Mutations in a minibinder against an antibiotic biosynthesis monooxygenase

Target, an antibiotic biosynthesis monooxygenase from Alphaproteobacteria: MALLHTAHLRVREEAIEPFRVRLLRHAATSLEREEGCHRFDFSQERSDPTLFLLIEVYADDEALRIHRESAHYLAFRADVQDWVVERHWWFWNDCAPAPQNASGDGVSKEHSGSRIGS

Starting minibinder, 92 residues: NRRVYSAAERAIRDRLSRPEIQQAILEALLAQSPEERKAILEILDAAISGSAEAFREALKSIAASIGIDASLVDELTNDEILDIYDQFRQNQ

The two are predicted to dock like this:
């Protein structure tokens, strides 16, 4: 069963841009090297550029284990550890119909709340 | 450095920095037998796939079971307890 993971990371004000660049590389590397990493997006809060939202999807528990044991994950953690001042994370149960595989984890027209045309 | 603490040693321990607390917890986890480390890892693997709060509570429970003051875990940030998990996992 796919795992939906979100995290909040707050960084030091002086680290905003270097963290953003490093996170972009980490997201790309995870998607490139891990067959089981299906989504790795991030955003900054509209009013507070120190706060990042990470959205990740893994195929299953094994895919998550592979991610956390990977050399690129451990390198990312080491590179950013002095920049990150807050971290919170969650894993979520699916409370809506599962998205279609062909969409690549984007917004699906088949959301239960969007019954028009889906 | 695992030992029974005297009152003076406990007072010194109460002044530990967060990095020293982090390292002490990691070393205590790694000092457990292979069978105990496997059982600990199974508990932490399950908890890490919940939330930071669930993981913190699991780590506190494990710390208590191996003789570490669970309140020391609350001195650490969520990033620091995640680092304990990452390093513990790497050393299996």
């Amino acid at each position: 069963m796919a795992l939906l993971h979100t995290a909040h990371l707050r960084v030091r004000e002086e680290a905003i841009e270097p963290f953003r660049v490093r996170l972009l590389r980490h997201a790309a590397t995870s998607l490139e090297r891990e067959e089981g990493c299906h989504r790795f997006d991030f955003s900054q809060e509209r009013s507070d550029p120190t706060l990042f939202l990470l959205i990740e999807v893994y195929a299953d528990d094994e895919a998550l284990r592979i991610h956390r044991e990977s050399a690129h994950y451990l390198a990312f953690r080491a590179d950013v550890q002095d920049w990150v001042v807050e971290r919170h994370w969650w894993f979520w149960n699916d409370c809506a119909p599962a998205p279609q595989n062909a969409s690549g984890d984007g917004v699906s027209k088949e959301h239960s709340g969007s019954r028009i045309g889906s | 450095n695992r030992r029974v603490y005297s009152a003076a040693e406990r007072a010194i321990r109460d002044r530990l920095s967060r990095p020293e607390i982090q390292q002490a917890i990691l070393e205590a986890l790694l000092a457990q037998s292979p069978e105990e480390r496997k059982a600990i890892l199974e508990i932490l693997d399950a908890a890490i796939s919940g939330s930071a709060e669930a993981f913190r509570e699991a780590l506190k429970s494990i710390a208590a079971s191996i003789g570490i003051d669970a309140s020391l875990v609350d001195e650490l940030t969520n990033d620091e307890i995640l680092d304990i998990y990452d390093q513990f996992r790497q050393n299996q």

The site combined a target strand, Arg87 to Phe91, with neighbouring helices. Binder Ile48, Gly50 and Ala52, around the turn between helices 2 and 3, hydrogen-bonded through their backbones to that strand, and binder Phe55 and Leu82 lay against its Trp89. The binder's helix 5 formed salt bridges with target Glu69, Arg77 and Arg87.

All structures and outcomes here were computed, and none was measured in an experiment. Each variant was made by mutating the current lead, the best binder design up to that point.

1. Lysine in place of Ala52 and tyrosine in place of Asp86 were predicted to impair binding severely. Ala52 had paired backbones with target Trp89, while Asp86 had hydrogen-bonded to target Tyr73 and formed a salt bridge with target Arg77. No reliable complex emerged, perhaps because of crowding at the strand or the lost negative charge.

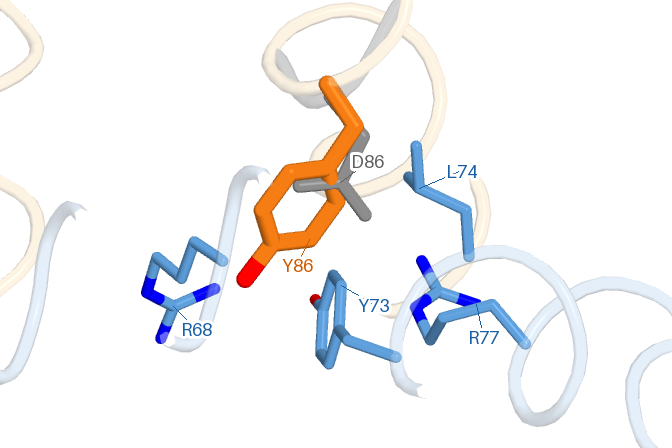
Tyrosine in place of Asp86, overlaid on the earlier pose, with the old side chain gray, the new one orange and target residues including Tyr73 and Arg77 blue. These views use one predicted model apiece and draw its polar contacts as dashes; the text follows the consensus of the predictions, so the two can differ.

2. Valine in place of Ile48 and glutamine in place of Asp83 left predicted binding about level. The smaller valine preserved the packing against target Arg68 and Trp89 and the backbone hydrogen bond, and position 83 stayed peripheral. Binder Asp86 lost contact with target Tyr73. The starting design remained the current lead.

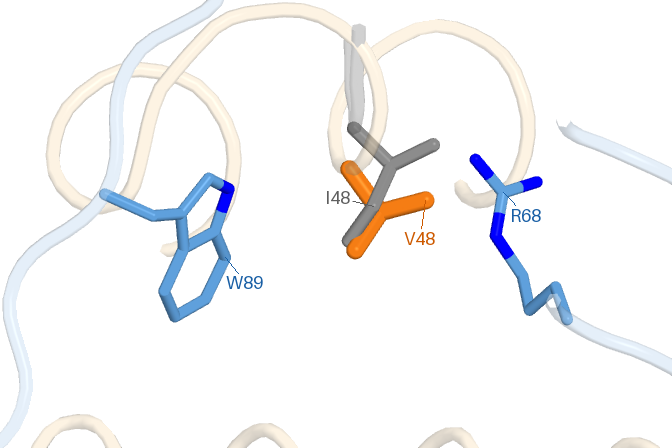
Valine in place of Ile48, with target Arg68 and Trp89.

3. A variant with lysine in place of Gln32, glutamate in place of both Ser49 and Ser51, and aspartate in place of Asn78 came out far behind in the prediction. It could not be placed with confidence. Ser51 had rested on target Trp90, and Asn78 had hydrogen-bonded to the target's His88 and Arg87 backbone. Three new acids may have been costly to bury along this largely aromatic strand.

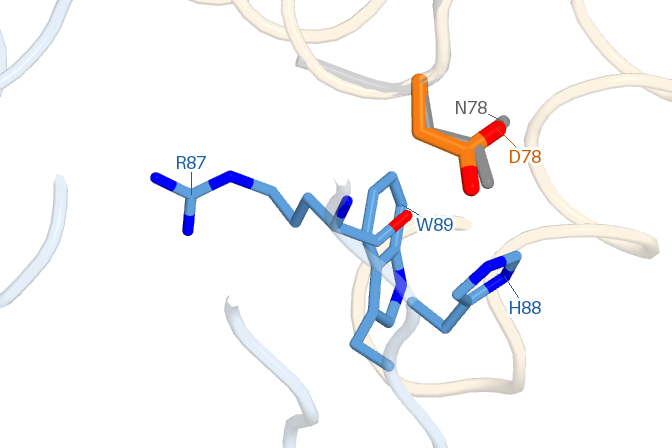
Aspartate in place of Asn78, overlaid on the earlier pose, with target Arg87, His88 and Trp89.

4. Leucine in place of Ile12 and valine in place of Ser49 were predicted to improve binding. Serine had only grazed target Asp61, Leu64 and Phe91, whereas valine packed against the Phe91 ring. Position 12 had no lasting target contact, so this nonpolar packing was the likelier cause, though it was not tested alone. Both mutations were carried forward.

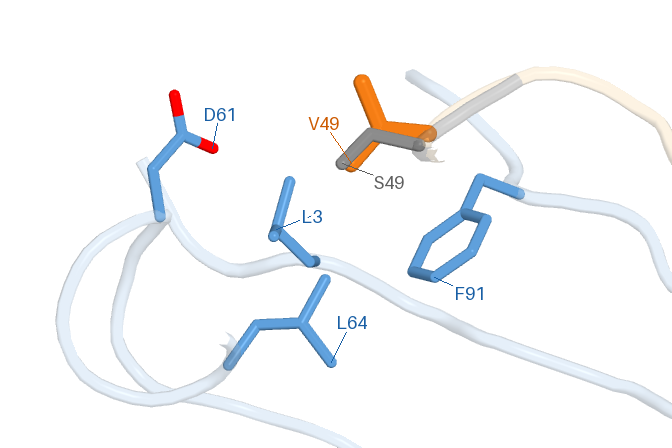
Valine in place of Ser49, with target Leu3, Asp61, Leu64 and Phe91.

5. Histidine in place of Phe55 and asparagine in place of Asp79 came out far behind in the prediction. Histidine still met target Trp89, but with a more polar ring. Asparagine exchanged salt bridges to target Arg77 and Arg87 for hydrogen bonds, and binder Asp86 lost contact with target Tyr73. Either mutation could have been responsible.

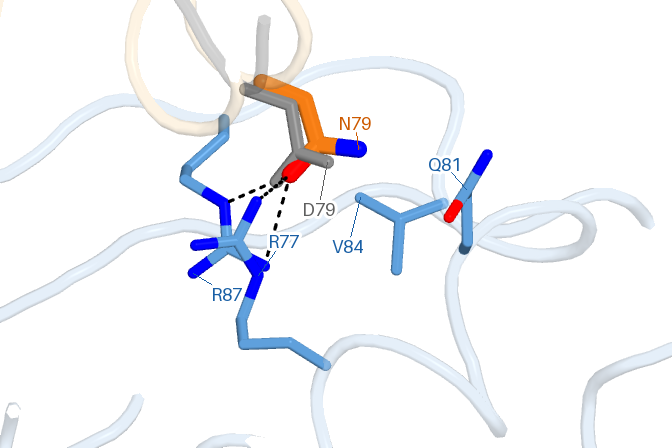
Asparagine in place of Asp79, with target Arg77, Val84 and Arg87.

6. With tyrosine in place of Asp45, leucine in place of Ile48 and glutamate in place of Asp86, the variant came out ahead in the prediction. Asp45, in helix 2, had made no stable contact, but tyrosine lay against target Asp61 and Leu64 and hydrogen-bonded to the former. Leu48 and Glu86 kept their predecessors' contacts, suggesting that the gain came from the added ring. All three mutations entered the current lead.

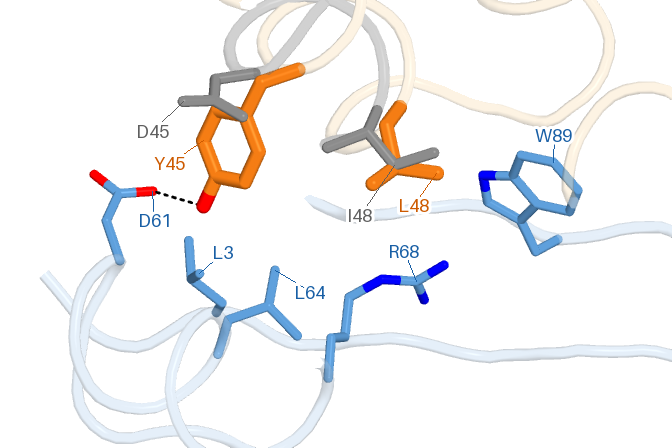
Leucine in place of Ile48 and tyrosine in place of Asp45, with target Asp61, Leu64, Arg68 and Trp89.

7. Leucine in place of Gly50, phenylalanine in place of Ala52 and histidine in place of Arg89 were predicted to impair binding greatly, leaving no dependable pose. Gly50 and Ala52 had paired backbones with target Phe91 and Trp89, a close approach that bulky side chains may have obstructed. Histidine, usually neutral, was also unlikely to keep arginine's salt bridge to target Glu69.

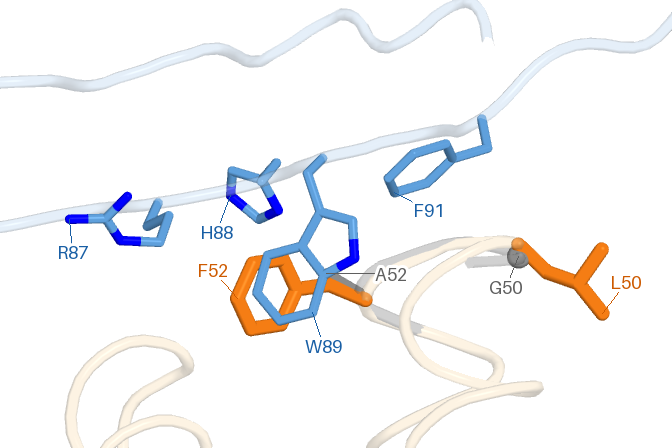
Phenylalanine in place of Ala52 and leucine in place of Gly50, overlaid on the earlier pose, with target His88, Trp89 and Phe91.

8. Glutamate in place of Ser51, glycine in place of Phe55, isoleucine in place of Leu82 and tyrosine in place of Asp83 came out far behind in the prediction. The binder's placement was uncertain. Phe55 and Leu82 had both covered target Trp89, and glycine removed one of those side chains while possibly loosening helix 3.

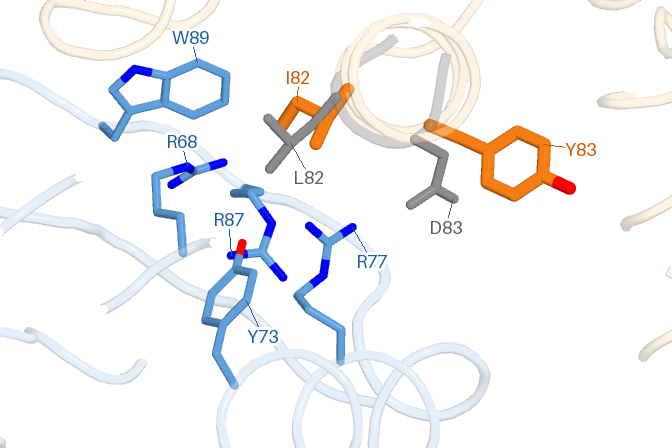
Isoleucine in place of Leu82 and tyrosine in place of Asp83, overlaid on the earlier pose, with target Arg77 and Trp89.

9. Tyrosine in place of Phe55, phenylalanine in place of Leu82 and glutamine in place of Arg89 were predicted to impair binding. Both new rings still met target Trp89, and Phe82 also reached target Arg68, but glutamine reduced the salt bridge with target Glu69 to a hydrogen bond. Binder Ala52 and Asn78 lost some packing against the strand, perhaps displaced by the added bulk.

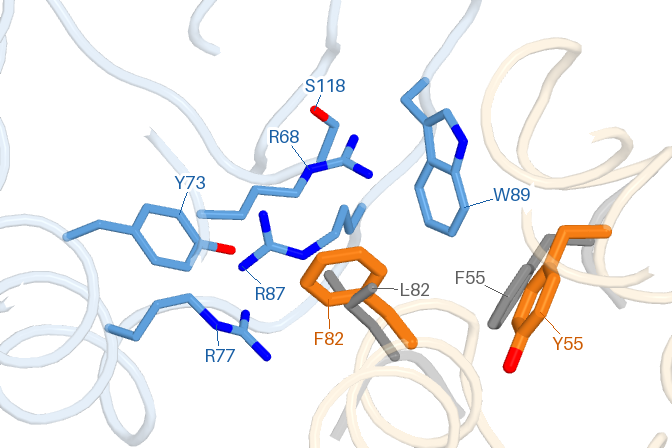
Phenylalanine in place of Leu82 and tyrosine in place of Phe55, with target Arg68, Arg77 and Trp89.

10. A variant carrying phenylalanine in place of Tyr45, leucine in place of Ala52, glutamine in place of Asn78 and asparagine in place of Asp79 came out far behind in the prediction. It yielded no trustworthy complex. Longer side chains at 52 and 78 may have disturbed hydrogen bonding to the strand, while position 79 lost the charge that had complemented target Arg77 and Arg87.

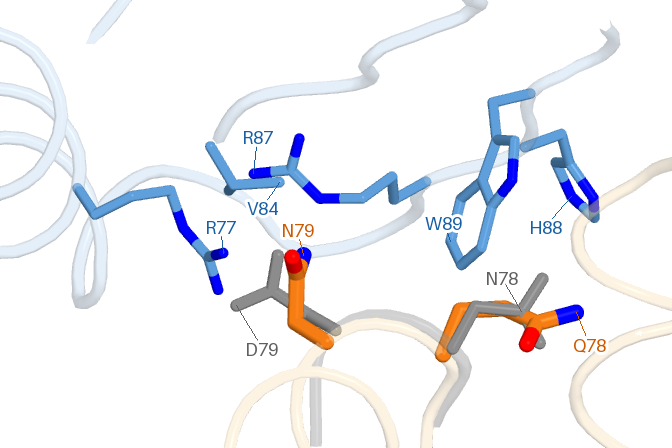
Asparagine in place of Asp79 and glutamine in place of Asn78, overlaid on the earlier pose, with target Arg77, Arg87 and His88.

11. Glutamine in place of Leu48 and asparagine in place of Asp79 were predicted to impair binding sharply. The binder moved to another surface, where Gln48 met target Arg20 and Leu24, and Asn79 hydrogen-bonded to target Arg25, Thr29 and Glu32. Losing both leucine's packing on target Trp89 and aspartate's salt bridges probably undermined the original pose.

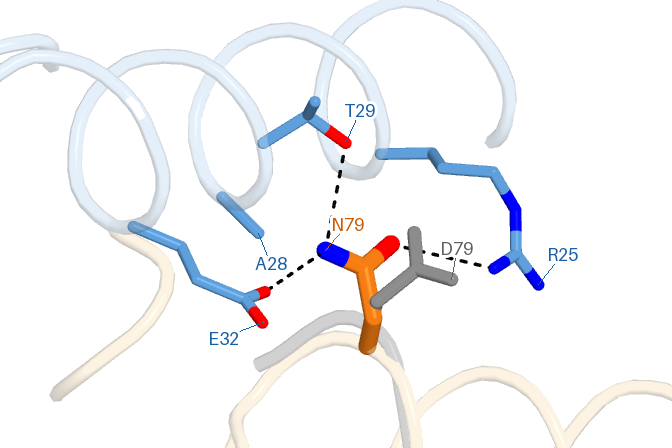
Asparagine in place of Asp79, with the old binder overlaid on the new pose beside target Arg25, Thr29 and Glu32.

12. Glutamate in place of Asp79, isoleucine in place of Leu82 and tryptophan in place of Arg89 came out far behind in the prediction, with no reliable pose. Tryptophan could not form the salt bridge to target Glu69. The other mutations conserved charge or hydrophobicity, but their altered length and branching may have fitted poorly around target Arg77.

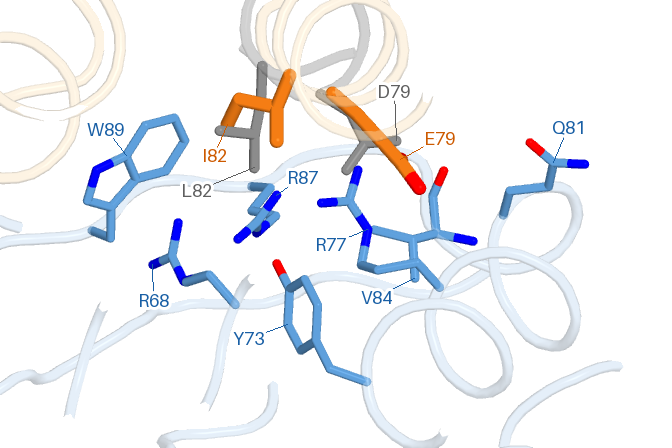
Glutamate in place of Asp79 and isoleucine in place of Leu82, with target Arg77, Arg87 and Trp89.

13. Aspartate in place of Gly50 and methionine in place of Ala52 were predicted to impair binding severely. No convincing complex formed in the model. Only the two residues pairing backbones with target Phe91 and Trp89 had changed, which suggested that at least one needed to stay small.

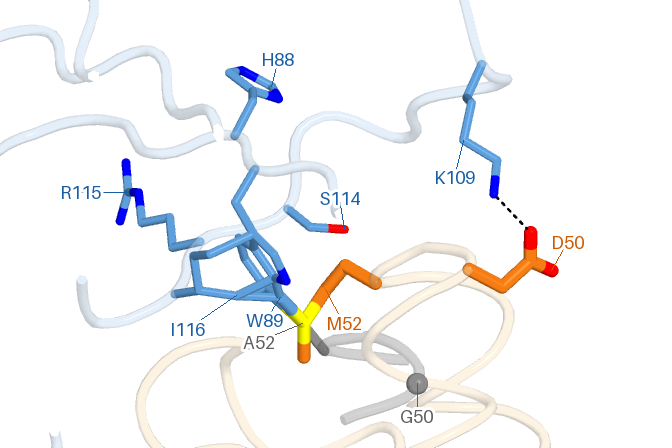
Methionine in place of Ala52 and aspartate in place of Gly50, with target residues including His88 and Trp89.

14. With asparagine in place of Tyr45, arginine in place of Asp79, glutamine in place of Glu86 and lysine in place of Gln90, the variant came out far behind in the prediction. Its pose was unresolved. Both acids that had paired with target Arg77 were gone, and the new positive charges probably repelled that basic patch. The ring on target Leu64 was also removed.

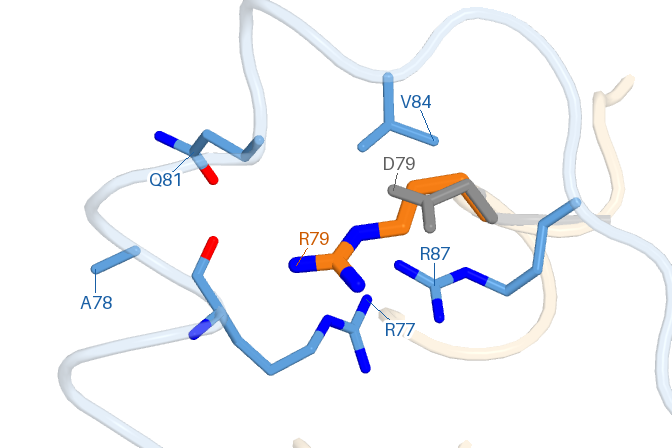
Arginine in place of Asp79, overlaid on the earlier pose, with target Arg77 and Arg87.

15. Leucine in place of Val49 and asparagine in place of both Phe55 and Asp83 were predicted to impair binding greatly. Leucine kept contact with target Phe91 and reached target Leu64, while binder Tyr45 left target Asp61 and Leu64 for Arg65. Asn55 still touched target Trp89, and position 83 remained marginal. The displaced tyrosine or the missing ring at 55 could explain the loss.

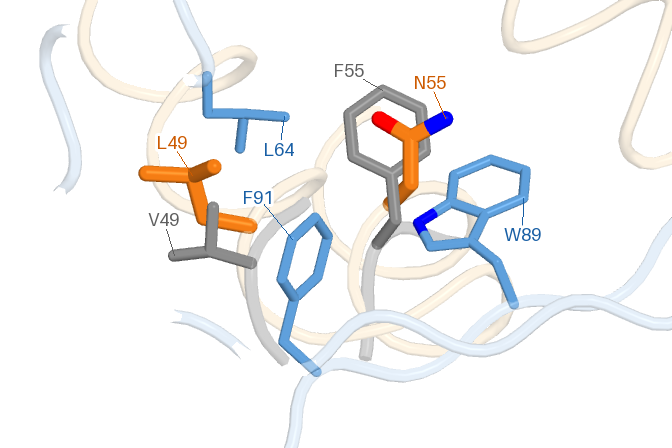
Leucine in place of Val49 and asparagine in place of Phe55, with target Leu64, Trp89 and Phe91.

16. Asparagine in place of Ser17, phenylalanine in place of Tyr45, arginine in place of Ala46 and proline in place of Ala64 came out ahead in the prediction. Phenylalanine gave up tyrosine's hydrogen bond but lay against target Asp61, Leu64 and Arg65. Arg46 added a salt bridge to target Asp61, despite the like charge of target Arg65 nearby, and binder Val49 reached target Leu3. Binder positions 17 and 64 had no lasting target contact, so helix 2 probably supplied the gain. All four mutations were kept.

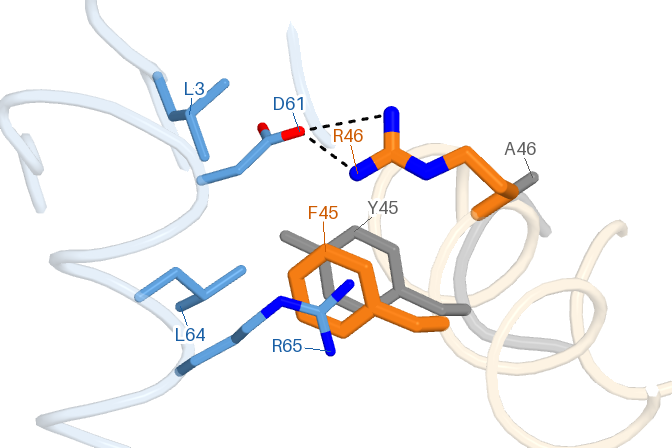
Phenylalanine in place of Tyr45 and arginine in place of Ala46, with target Asp61, Leu64 and Arg65.

Variant 16 was the best overall, far ahead of the starting design in the prediction: NRRVYSAAERALRDRLNRPEIQQAILEALLAQSPEERKAILEILFRALVGSAEAFREALKSIAPSIGIDASLVDELTNDEILDIYEQFRQNQ

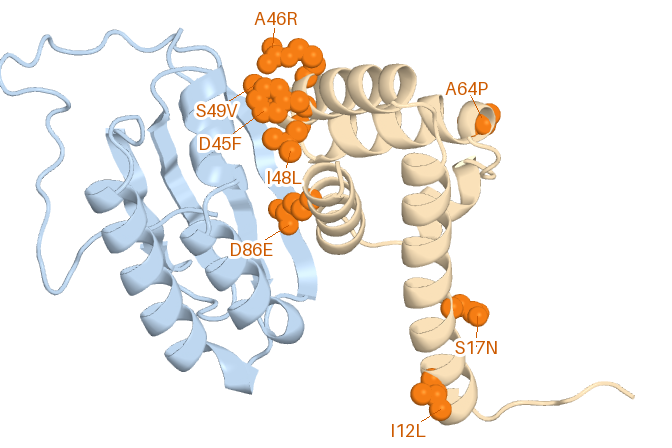
The final complex, with the target pale blue, the binder pale orange and side chains that differ from the start as orange spheres.

The predictions favored a binder that paired its backbone with target Trp89 and Phe91 through small residues, Ala52 and Gly50. Around these they favored nonpolar side chains: an aliphatic residue at 48, valine at 49, and Phe55 and Leu82 against target Trp89. An aromatic ring at 45 and arginine at 46 extended the interface over target Asp61 and Leu64, and in the final model binder Glu42 paired with target Arg65.

Along helix 5, the favored pattern was Asn78 hydrogen-bonding to the strand, Asp79 facing target Arg77 and Arg87, either acid at 86 facing target Tyr73 and Arg77, and Arg89 facing target Glu69. The predictions argued against enlarging binder positions 50 and 52, adding acids along the strand, making 55 smaller or more polar, and removing the charges at 79, 86 or 89. Every variant combined mutations, so each of these single-position preferences remained an inference.